Designing a minibinder against a Parcubacteria phosphoribosyltransferase domain

The target is a phosphoribosyltransferase domain-containing protein from the Parcubacteria group, possibly just one domain of it.

Target sequence: MDKIDPKWSIYCYTWNELEEDILKLVPKIRACGIKFNAIYGVPCGGLMLATKLHYIFDWPIIFGGMDRRTLVVDDISDGMKGGVTLLPYRKRGIVTATIFYHQNSQVEPNIWLRKKEVDYIYFPWQNSPEPIRQILLSP

The 74-residue starting binder: DTSLLKLLIDTATIVLKSAKKKPKKDRKSPRYHMRILIKQFEDWLKAKEGKGLSAEEAALVAELDRIFKDYKAN

Backbone model:
């Protein structure tokens, strides 16, 4: 559905990077001083991240009833749409965490690891058809 | 690489267990999340179209198919 502009700078995020970034994310989550009892992941990437964190923290994943003891996660807070999904949680004092943050987002998550400095981050759970790869490699 | 299929299995299992804890009338949110996972799986299958599956991939695909059929039957 989404078209990739051939002039975009692209960062291909890998599964290995995810494992490394989760290890960095865990101590930041523990340090925020909240005794979390649940996790919610914004679909789809946030749900993947929430699953990984669930197996580390043993907090159940929930799909409604989020409150201030819920950790809300997403893969990235970026642009209008990314920020809008996190904004209601931030307004309610619910802790939000992402891997990436772009300063054009309406919402800076409480916790984030890496600044987005490219036009597009391609996460490993995104299915890239071969034509998209050809566009990316074309002069 | 089978990393996405393994993560989908784990995630779908969690969503299915959450849905089964609720009366059927209260399953709108788990149903929404399950539809998203089904779409992700279908997109993966489409990307593999015509390329064949390894034995490990085939086993994981069968496991996912079983999970999604269990969900649809309930």
């Amino acid at each position: 559905m989404d078209k990739i502009d051939p002039k975009w700078s692209i960062y291909c995020y890998t599964w290995n990077e995810l494992e490394e970034d989760i290890l960095k994310l865990v101590p930041k989550i523990r340090a925020c001083g909240i005794k979390f009892n649940a996790i919610y992941g914004v679909p789809c990437g946030g749900l993947m991240l929430a699953t990984k964190l669930h197996y580390i923290f043993d907090w159940p994943i929930i799909f409604g009833g989020m409150d201030r003891r819920t950790l809300v996660v997403d893969d990235i807070s970026d642009g209008m749409k990314g920020g809008v999904t996190l904004l209601p949680y931030r307004k309610r004092g619910i802790v939000t965490a992402t891997i990436f943050y772009h300063q054009n987002s309406q919402v800076e998550p409480n916790i984030w690891l890496r600044k987005k400095e490219v036009d597009y981050i391609y996460f490993p759970w995104q299915n890239s058809p071969e034509p998209i790869r050809q566009i990316l490699l074309s002069p | 690489d089978t990393s996405l299929l393994k993560l989908l299995i784990d995630t779908a299992t969690i969503v299915l267990k959450s849905a089964k804890k609720k009366p059927k009338k209260d399953r709108k949110s788990p149903r929404y999340h399950m539809r998203i996972l089904i779409k992700q799986f279908e997109d993966w299958l489409k990307a593999k179209e015509g390329k064949g599956l390894s034995a490990e991939e085939a086993a994981l695909v069968a496991e996912l198919d079983r999970i999604f059929k269990d969900y649809k039957a309930n």

The site on the target includes the helical residues Trp15, Cys44, Leu47, Met48, Thr51, His54, Tyr55 and Trp125, along with Pro43, Ile61 and Phe63 in loops. The binder meets it with its first and second helices. Every structure and binding effect here is computed, and none is measured. Each variant is built on the running best, and edited residues are always the binder's.

With Leu7 to Phe and Asp43 to Thr, binding is expected to drop sharply relative to the starting design. Leu7, in the first helix, sits among the target's Trp15, Met48, Thr51 and Lys52. Phe keeps those neighbors and reaches target Leu18, while Thr, in the second helix, settles against target Asn127. However, the binder's Leu8 and Leu37 lose their contacts, so the larger ring may be displacing the surrounding packing.

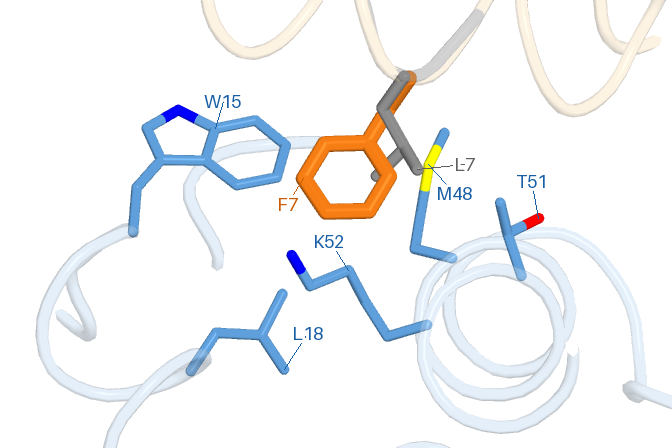
Leu7 to Phe beside target Trp15, Leu18, Met48, Thr51 and Lys52, with the old side chain gray, the new one orange and the target's residues blue. The close-ups each come from a single predicted structure, whose polar contacts are dashed; the text counts only contacts that most of the models share.

The predicted effect of Thr11 to Ala and Ser29 to Lys is favorable. In the first helix, Ala gives up Thr's contact with target Leu47 and its hydrogen bond to target Thr51, though it still touches Thr51. In the second, Lys stays against target Phe63 without Ser's backbone hydrogen bond. The binder's Tyr32 now meets target Pro43, and its His33 hydrogen-bonds to the target's Gly41 backbone. A smaller residue at 11 may let the helices seat better, although neither edit is tested alone. Both carry forward.

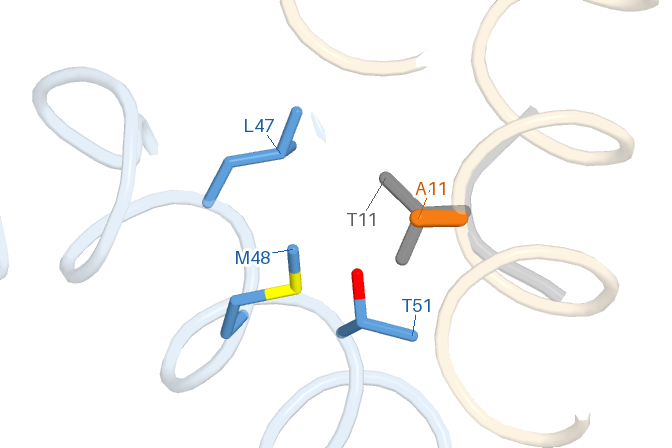
Thr11 to Ala, with target Leu47, Met48 and Thr51.

The short version for Ile14 to Lys and Asp43 to Pro: much worse predicted binding. Ile14, in the first helix, lies against the target's His54, Tyr55 and Ile61, and Asp43 against its Asn127. The variant has no reliable bound arrangement. Lys brings charge to a largely nonpolar patch and proline tends to disrupt helices, so either could be responsible.

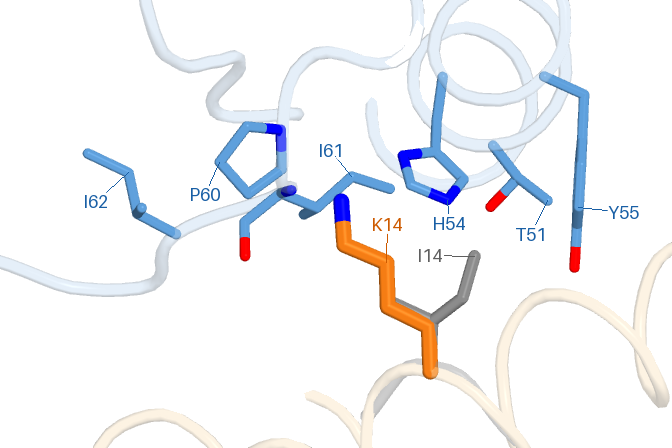
Ile14 to Lys laid onto the earlier design's pose, near target His54, Tyr55 and Ile61.

Predicted binding after Leu7 to Arg and Lys29 to Leu is greatly reduced, and the binder's placement becomes uncertain. Arg puts a positive charge where Leu nestles by the target's Trp15 and Met48, close to its positive Lys52, which looks a poor match. Leu29 also replaces the Lys lying on target Phe63 and may share the blame.

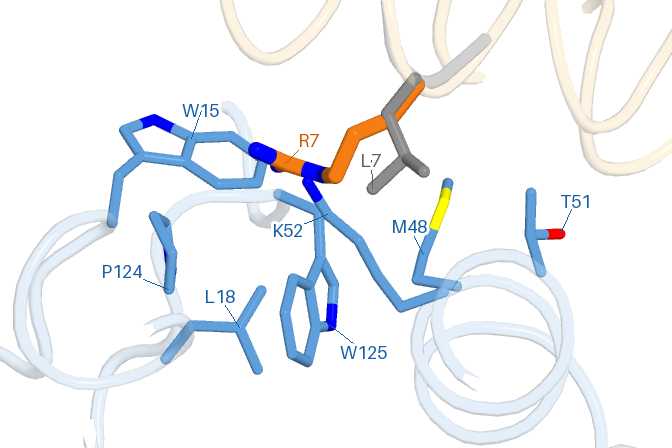
Leu7 to Arg laid onto the earlier design's pose, near target Trp15, Met48 and Lys52.

Once Pro30 to Tyr and Asn74 to Gln are made, binding is expected to increase. Position 30, in the second helix, touches target Phe63 before and after, while the tail residue at 74 makes no lasting contact in either form. Tyr offers an aromatic partner and frees the backbone from proline's constraints. Still, the binder's His33 loses its hold on the target's Tyr40, Gly41 and Leu47, so the contacts don't readily explain the gain. Both edits are kept.

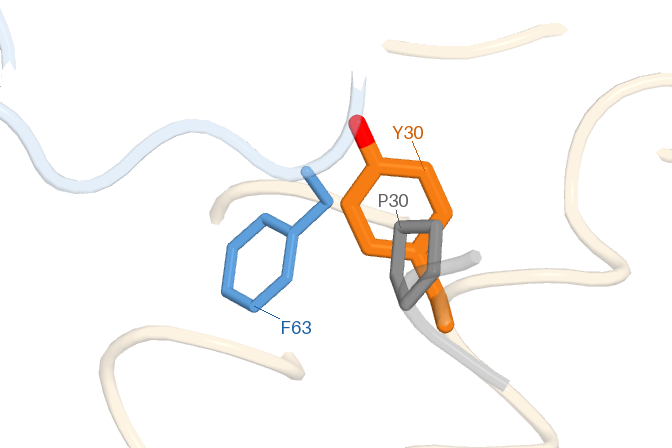
Pro30 to Tyr, with target Phe63.

The modelled effect of Asp1 to Glu and Leu4 to Trp is detrimental. The binder's first residue only grazes target Trp15 either way. Leu4, early in the first helix, touches the target's Trp15 and Trp125, and Trp keeps both while extending to its Asn127. The bulky ring may fit less comfortably, but no lost contact accounts for the decline.

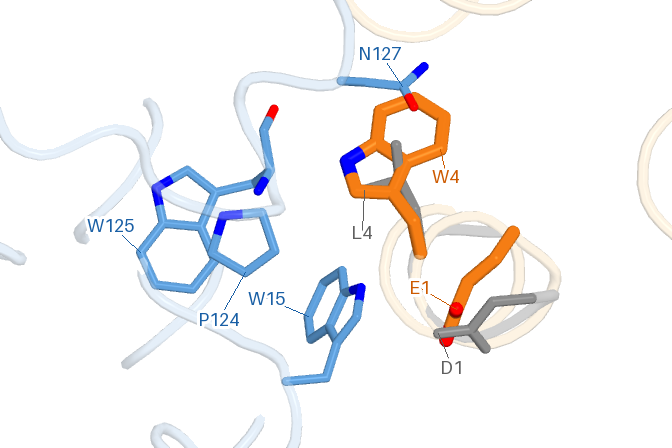
Leu4 to Trp and Asp1 to Glu, with target Trp15, Trp125 and Asn127.

For His33 to Leu and Ile36 to Phe, both in the second helix, the short version is better predicted binding. Leu keeps His's contacts with the target's Pro43 and Phe63 and adds its Leu47. Phe stays on target Cys44 and trades Pro43 for Met48. The first helix gains too, with Ala11 and Val15 reaching target Leu47 and Ile14 reaching target Phe63, although the binder's Gln40 leaves target Cys44. Together the edits seem to complete a hydrophobic surface spanning both helices, and this becomes the running best.

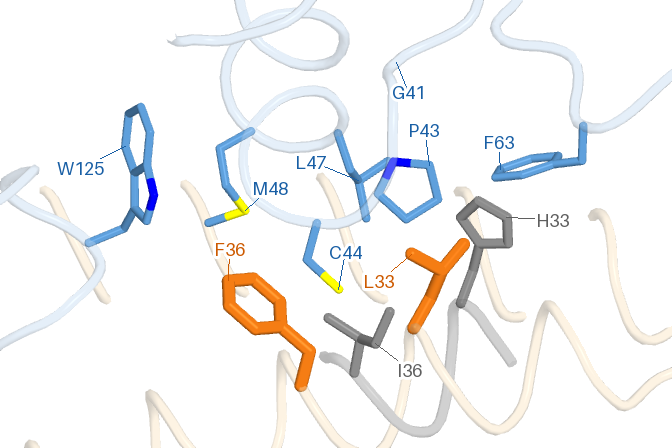
His33 to Leu and Ile36 to Phe, with target Pro43, Cys44, Leu47, Met48 and Phe63.

After Leu7 to Val and Leu33 to Ala, predicted binding is much reduced. Val retains only target Trp15, letting go of Met48, Thr51 and Lys52, and Ala retains only target Phe63, letting go of Pro43 and Leu47. The contacts just gained by the binder's Ala11, Ile14 and Val15 vanish too. Both replacements are nonpolar, but probably too short to fill the space.

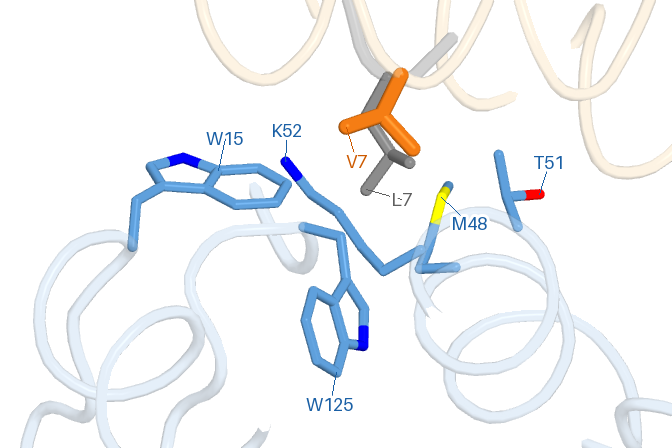
Leu7 to Val, with target Trp15, Met48, Thr51 and Lys52.

With Tyr32 to Phe and Phe36 to Tyr, binding is expected to stay about level with the running best. These second-helix rings keep their partners: the target's Pro43 and Cys44 for position 32, and its Cys44 and Met48 for position 36. That suggests the rings do the work and the hydroxyls matter little. The running best is unchanged.

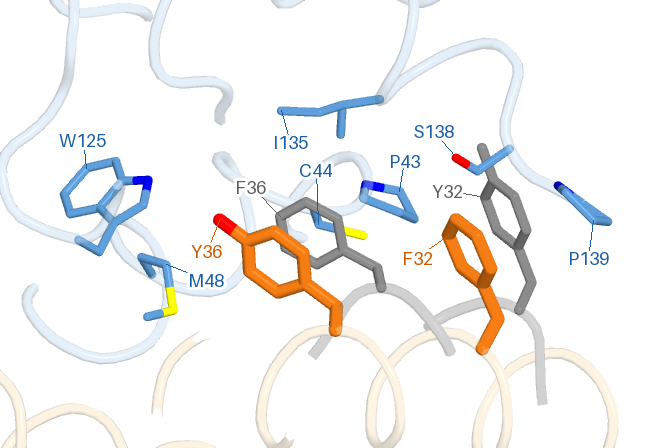
Phe36 to Tyr and Tyr32 to Phe, with target Pro43, Cys44 and Met48.

The computed effect of Ile14 to Phe and Leu37 to Glu is strongly detrimental, and no convincing complex emerges. Ile14 fits against the target's His54, Ile61 and Phe63, where a rigid ring may be too large. Leu37, in the second helix, covers the target's Leu47 and Met48, where burying a carboxylate would probably be costly. The two effects can't be separated.

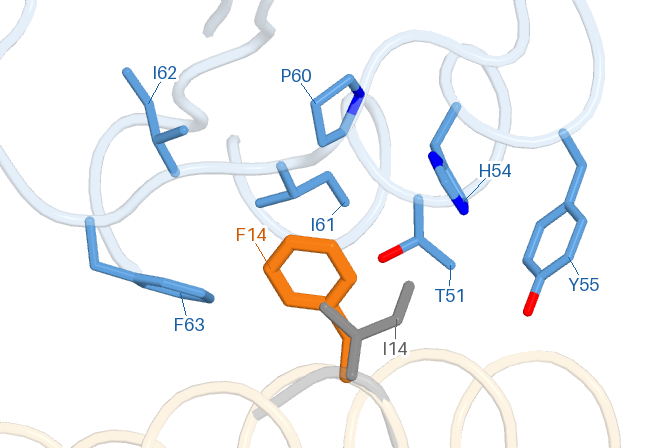
Ile14 to Phe laid onto the earlier design's pose, near target His54, Ile61 and Phe63.

In short, Leu7 to Phe with Lys51 to Asn is expected to mean much worse binding. The binder's position 51 is in a loop and has no persistent target contact. Phe7 leaves target Thr51 and extends toward target Leu18, Glu19 and Ile22. New hydrogen bonds form from the binder's Ser3 and Gln40, but its Leu4, Val15 and Tyr32 lose target Trp125, Phe63 and Pro43, respectively. Phe7 now fares badly with two different companion edits, which points toward the ring upsetting the fit.

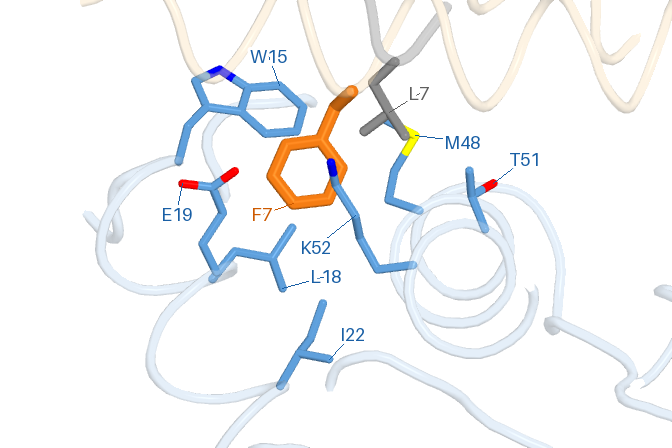
Leu7 to Phe, with target Trp15, Leu18, Glu19, Ile22 and Met48.

Predicted binding after Asp10 to Asn and Leu33 to Gly is far lower. Position 10, in the first helix, stays against target Tyr55. Gly loses target Pro43 and only brushes Leu47 and Phe63. The binder's Ala11 and Val15 again leave target Leu47, and gains elsewhere, including a hydrogen bond from its Ser18 to the target's Ile61 backbone, don't compensate. Gly probably leaves a cavity and may also loosen the helix.

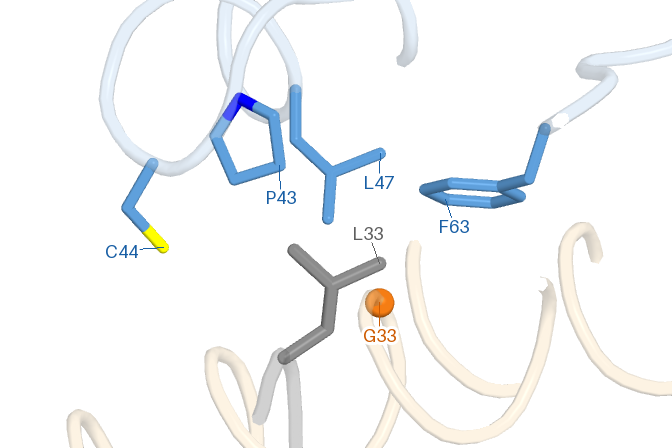
Leu33 to Gly, with target Pro43, Leu47 and Phe63.

Once Leu7 to Met and Phe36 to Asn are made, binding is expected to fall steeply. Met keeps all of Leu's partners, but the small, polar Asn holds target Cys44 and loses Met48. The binder shifts, pulling its Val15 and Leu33 off target Leu47 and its Leu37 off target Met48. The missing ring is the likelier cause, though Met isn't cleared.

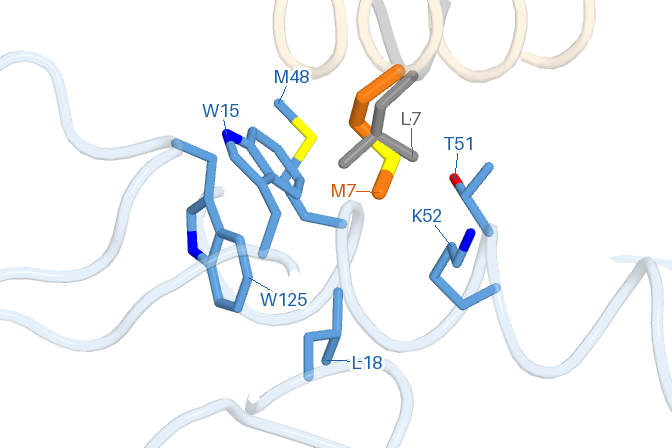
Leu7 to Met, with target Trp15, Met48, Thr51 and Lys52.

The predicted effect of Ser18 to Leu and Phe36 to Ala is very unfavorable. The binder's position 18, in the first helix, touches target Phe63 in both forms. Ala36 loses target Met48 and scarcely reaches Cys44, while the binder's Ile14, Val15 and Tyr32 also shed contacts. The ring at 36 seems to support packing beyond its immediate neighbors.

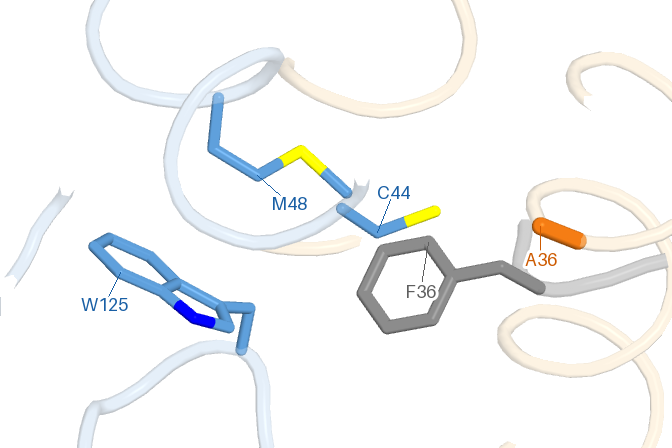
Phe36 to Ala, with target Cys44, Met48 and Trp125.

The short version for Ala11 to Trp and Lys29 to Leu: binding is predicted to be far weaker, with no dependable placement on the target. Ala11 sits close against the target's Leu47 and Thr51, where there is probably no room for Trp. In the running best, Lys29 both lies on target Phe63 and hydrogen-bonds to its backbone, a bond that Leu's side chain cannot make.

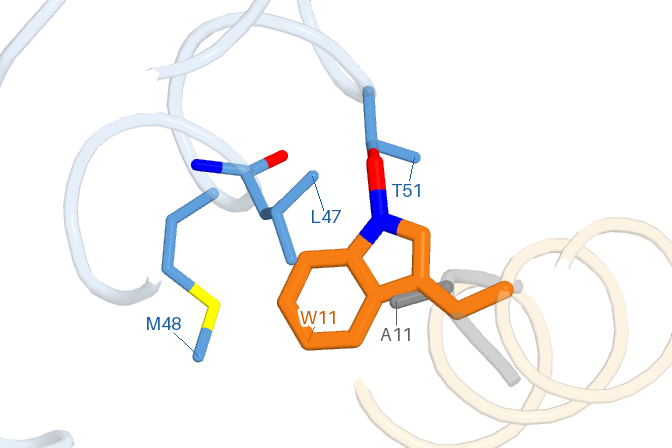
Ala11 to Trp, with target Leu47, Met48 and Thr51.

Binding after Ala11 to Met and Phe36 to Leu is predicted to be much reduced. Met keeps the target's Leu47 and Thr51 and adds Met48, just as Leu36 loses Met48 and retains only Cys44. Along the first helix, Leu7, Ile14 and Val15 lose target Lys52, His54 and Leu47, respectively. Met may wedge that helix outward, and Leu may be too small to replace the ring.

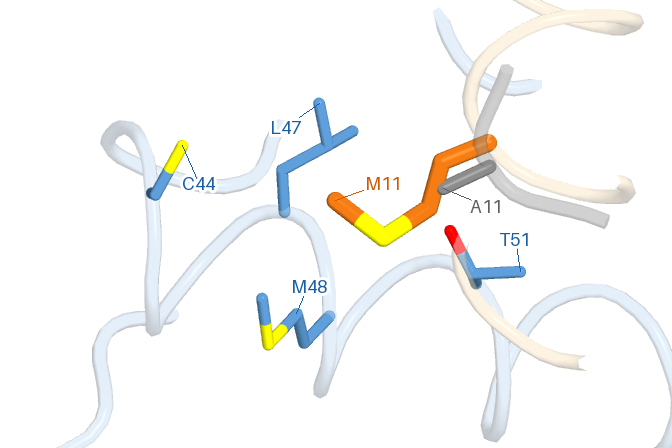
Ala11 to Met, with target Leu47, Met48 and Thr51.

With Leu7 to Tyr and Ile14 to Lys, binding is expected to decrease greatly, and the model finds no trustworthy arrangement. Tyr brings a large ring to the spot by target Trp15 and Met48, and Lys brings charge to the patch by target Ile61 and Phe63. Both resemble edits in earlier poor variants, so either or both may contribute.

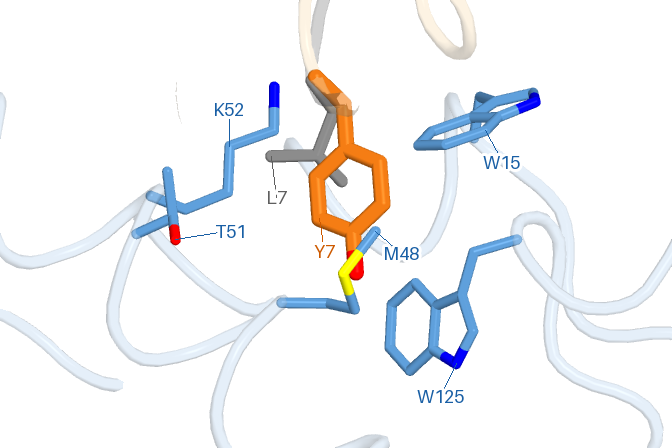
Leu7 to Tyr laid onto the earlier design's pose, near target Trp15, Met48 and Lys52.

The best design overall carries Thr11 to Ala, Ser29 to Lys, Pro30 to Tyr, His33 to Leu, Ile36 to Phe and Asn74 to Gln. Its interface is modelled with confidence, and its predicted binding is far better than the starting design's.

Final sequence: DTSLLKLLIDAATIVLKSAKKKPKKDRKKYRYLMRFLIKQFEDWLKAKEGKGLSAEEAALVAELDRIFKDYKAQ

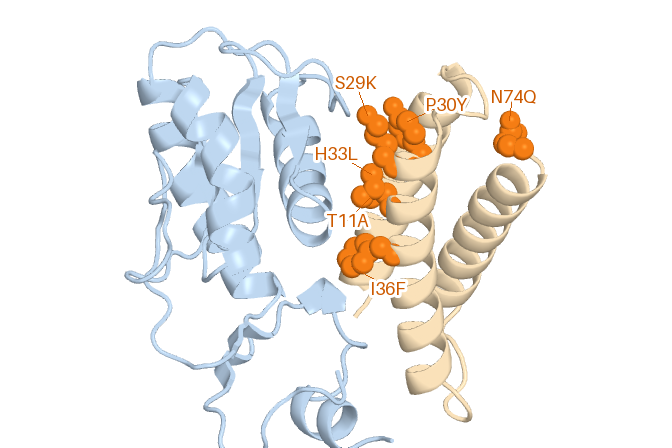
The final complex, with the target pale blue, the binder pale orange and the side chains that differ from the start shown as orange spheres.

For this target, the predictions favor closely fitted nonpolar side chains on both helices. On the binder's first helix, that means Leu4 and Leu7 by target Trp15, a small residue at 11 against target Leu47 and Thr51, and Ile14 and Val15 by target Phe63. On the second, it means Leu33 and Leu37 over target Leu47, with aromatic rings at 32 and 36 around target Cys44, where Phe and Tyr appear interchangeable. Lys29 and Tyr30 complete the cover of target Phe63.

The predictions disfavor extra bulk at binder positions 4, 7, 11 and 14, smaller side chains at 7, 33 and 36, and charge at 7, 14 and 37. Since the edits come in pairs, each preference is an inference, strongest where several variants agree. Added contacts or hydrogen bonds don't appear to make up for disturbed packing around the target's Leu47, Met48 and Phe63.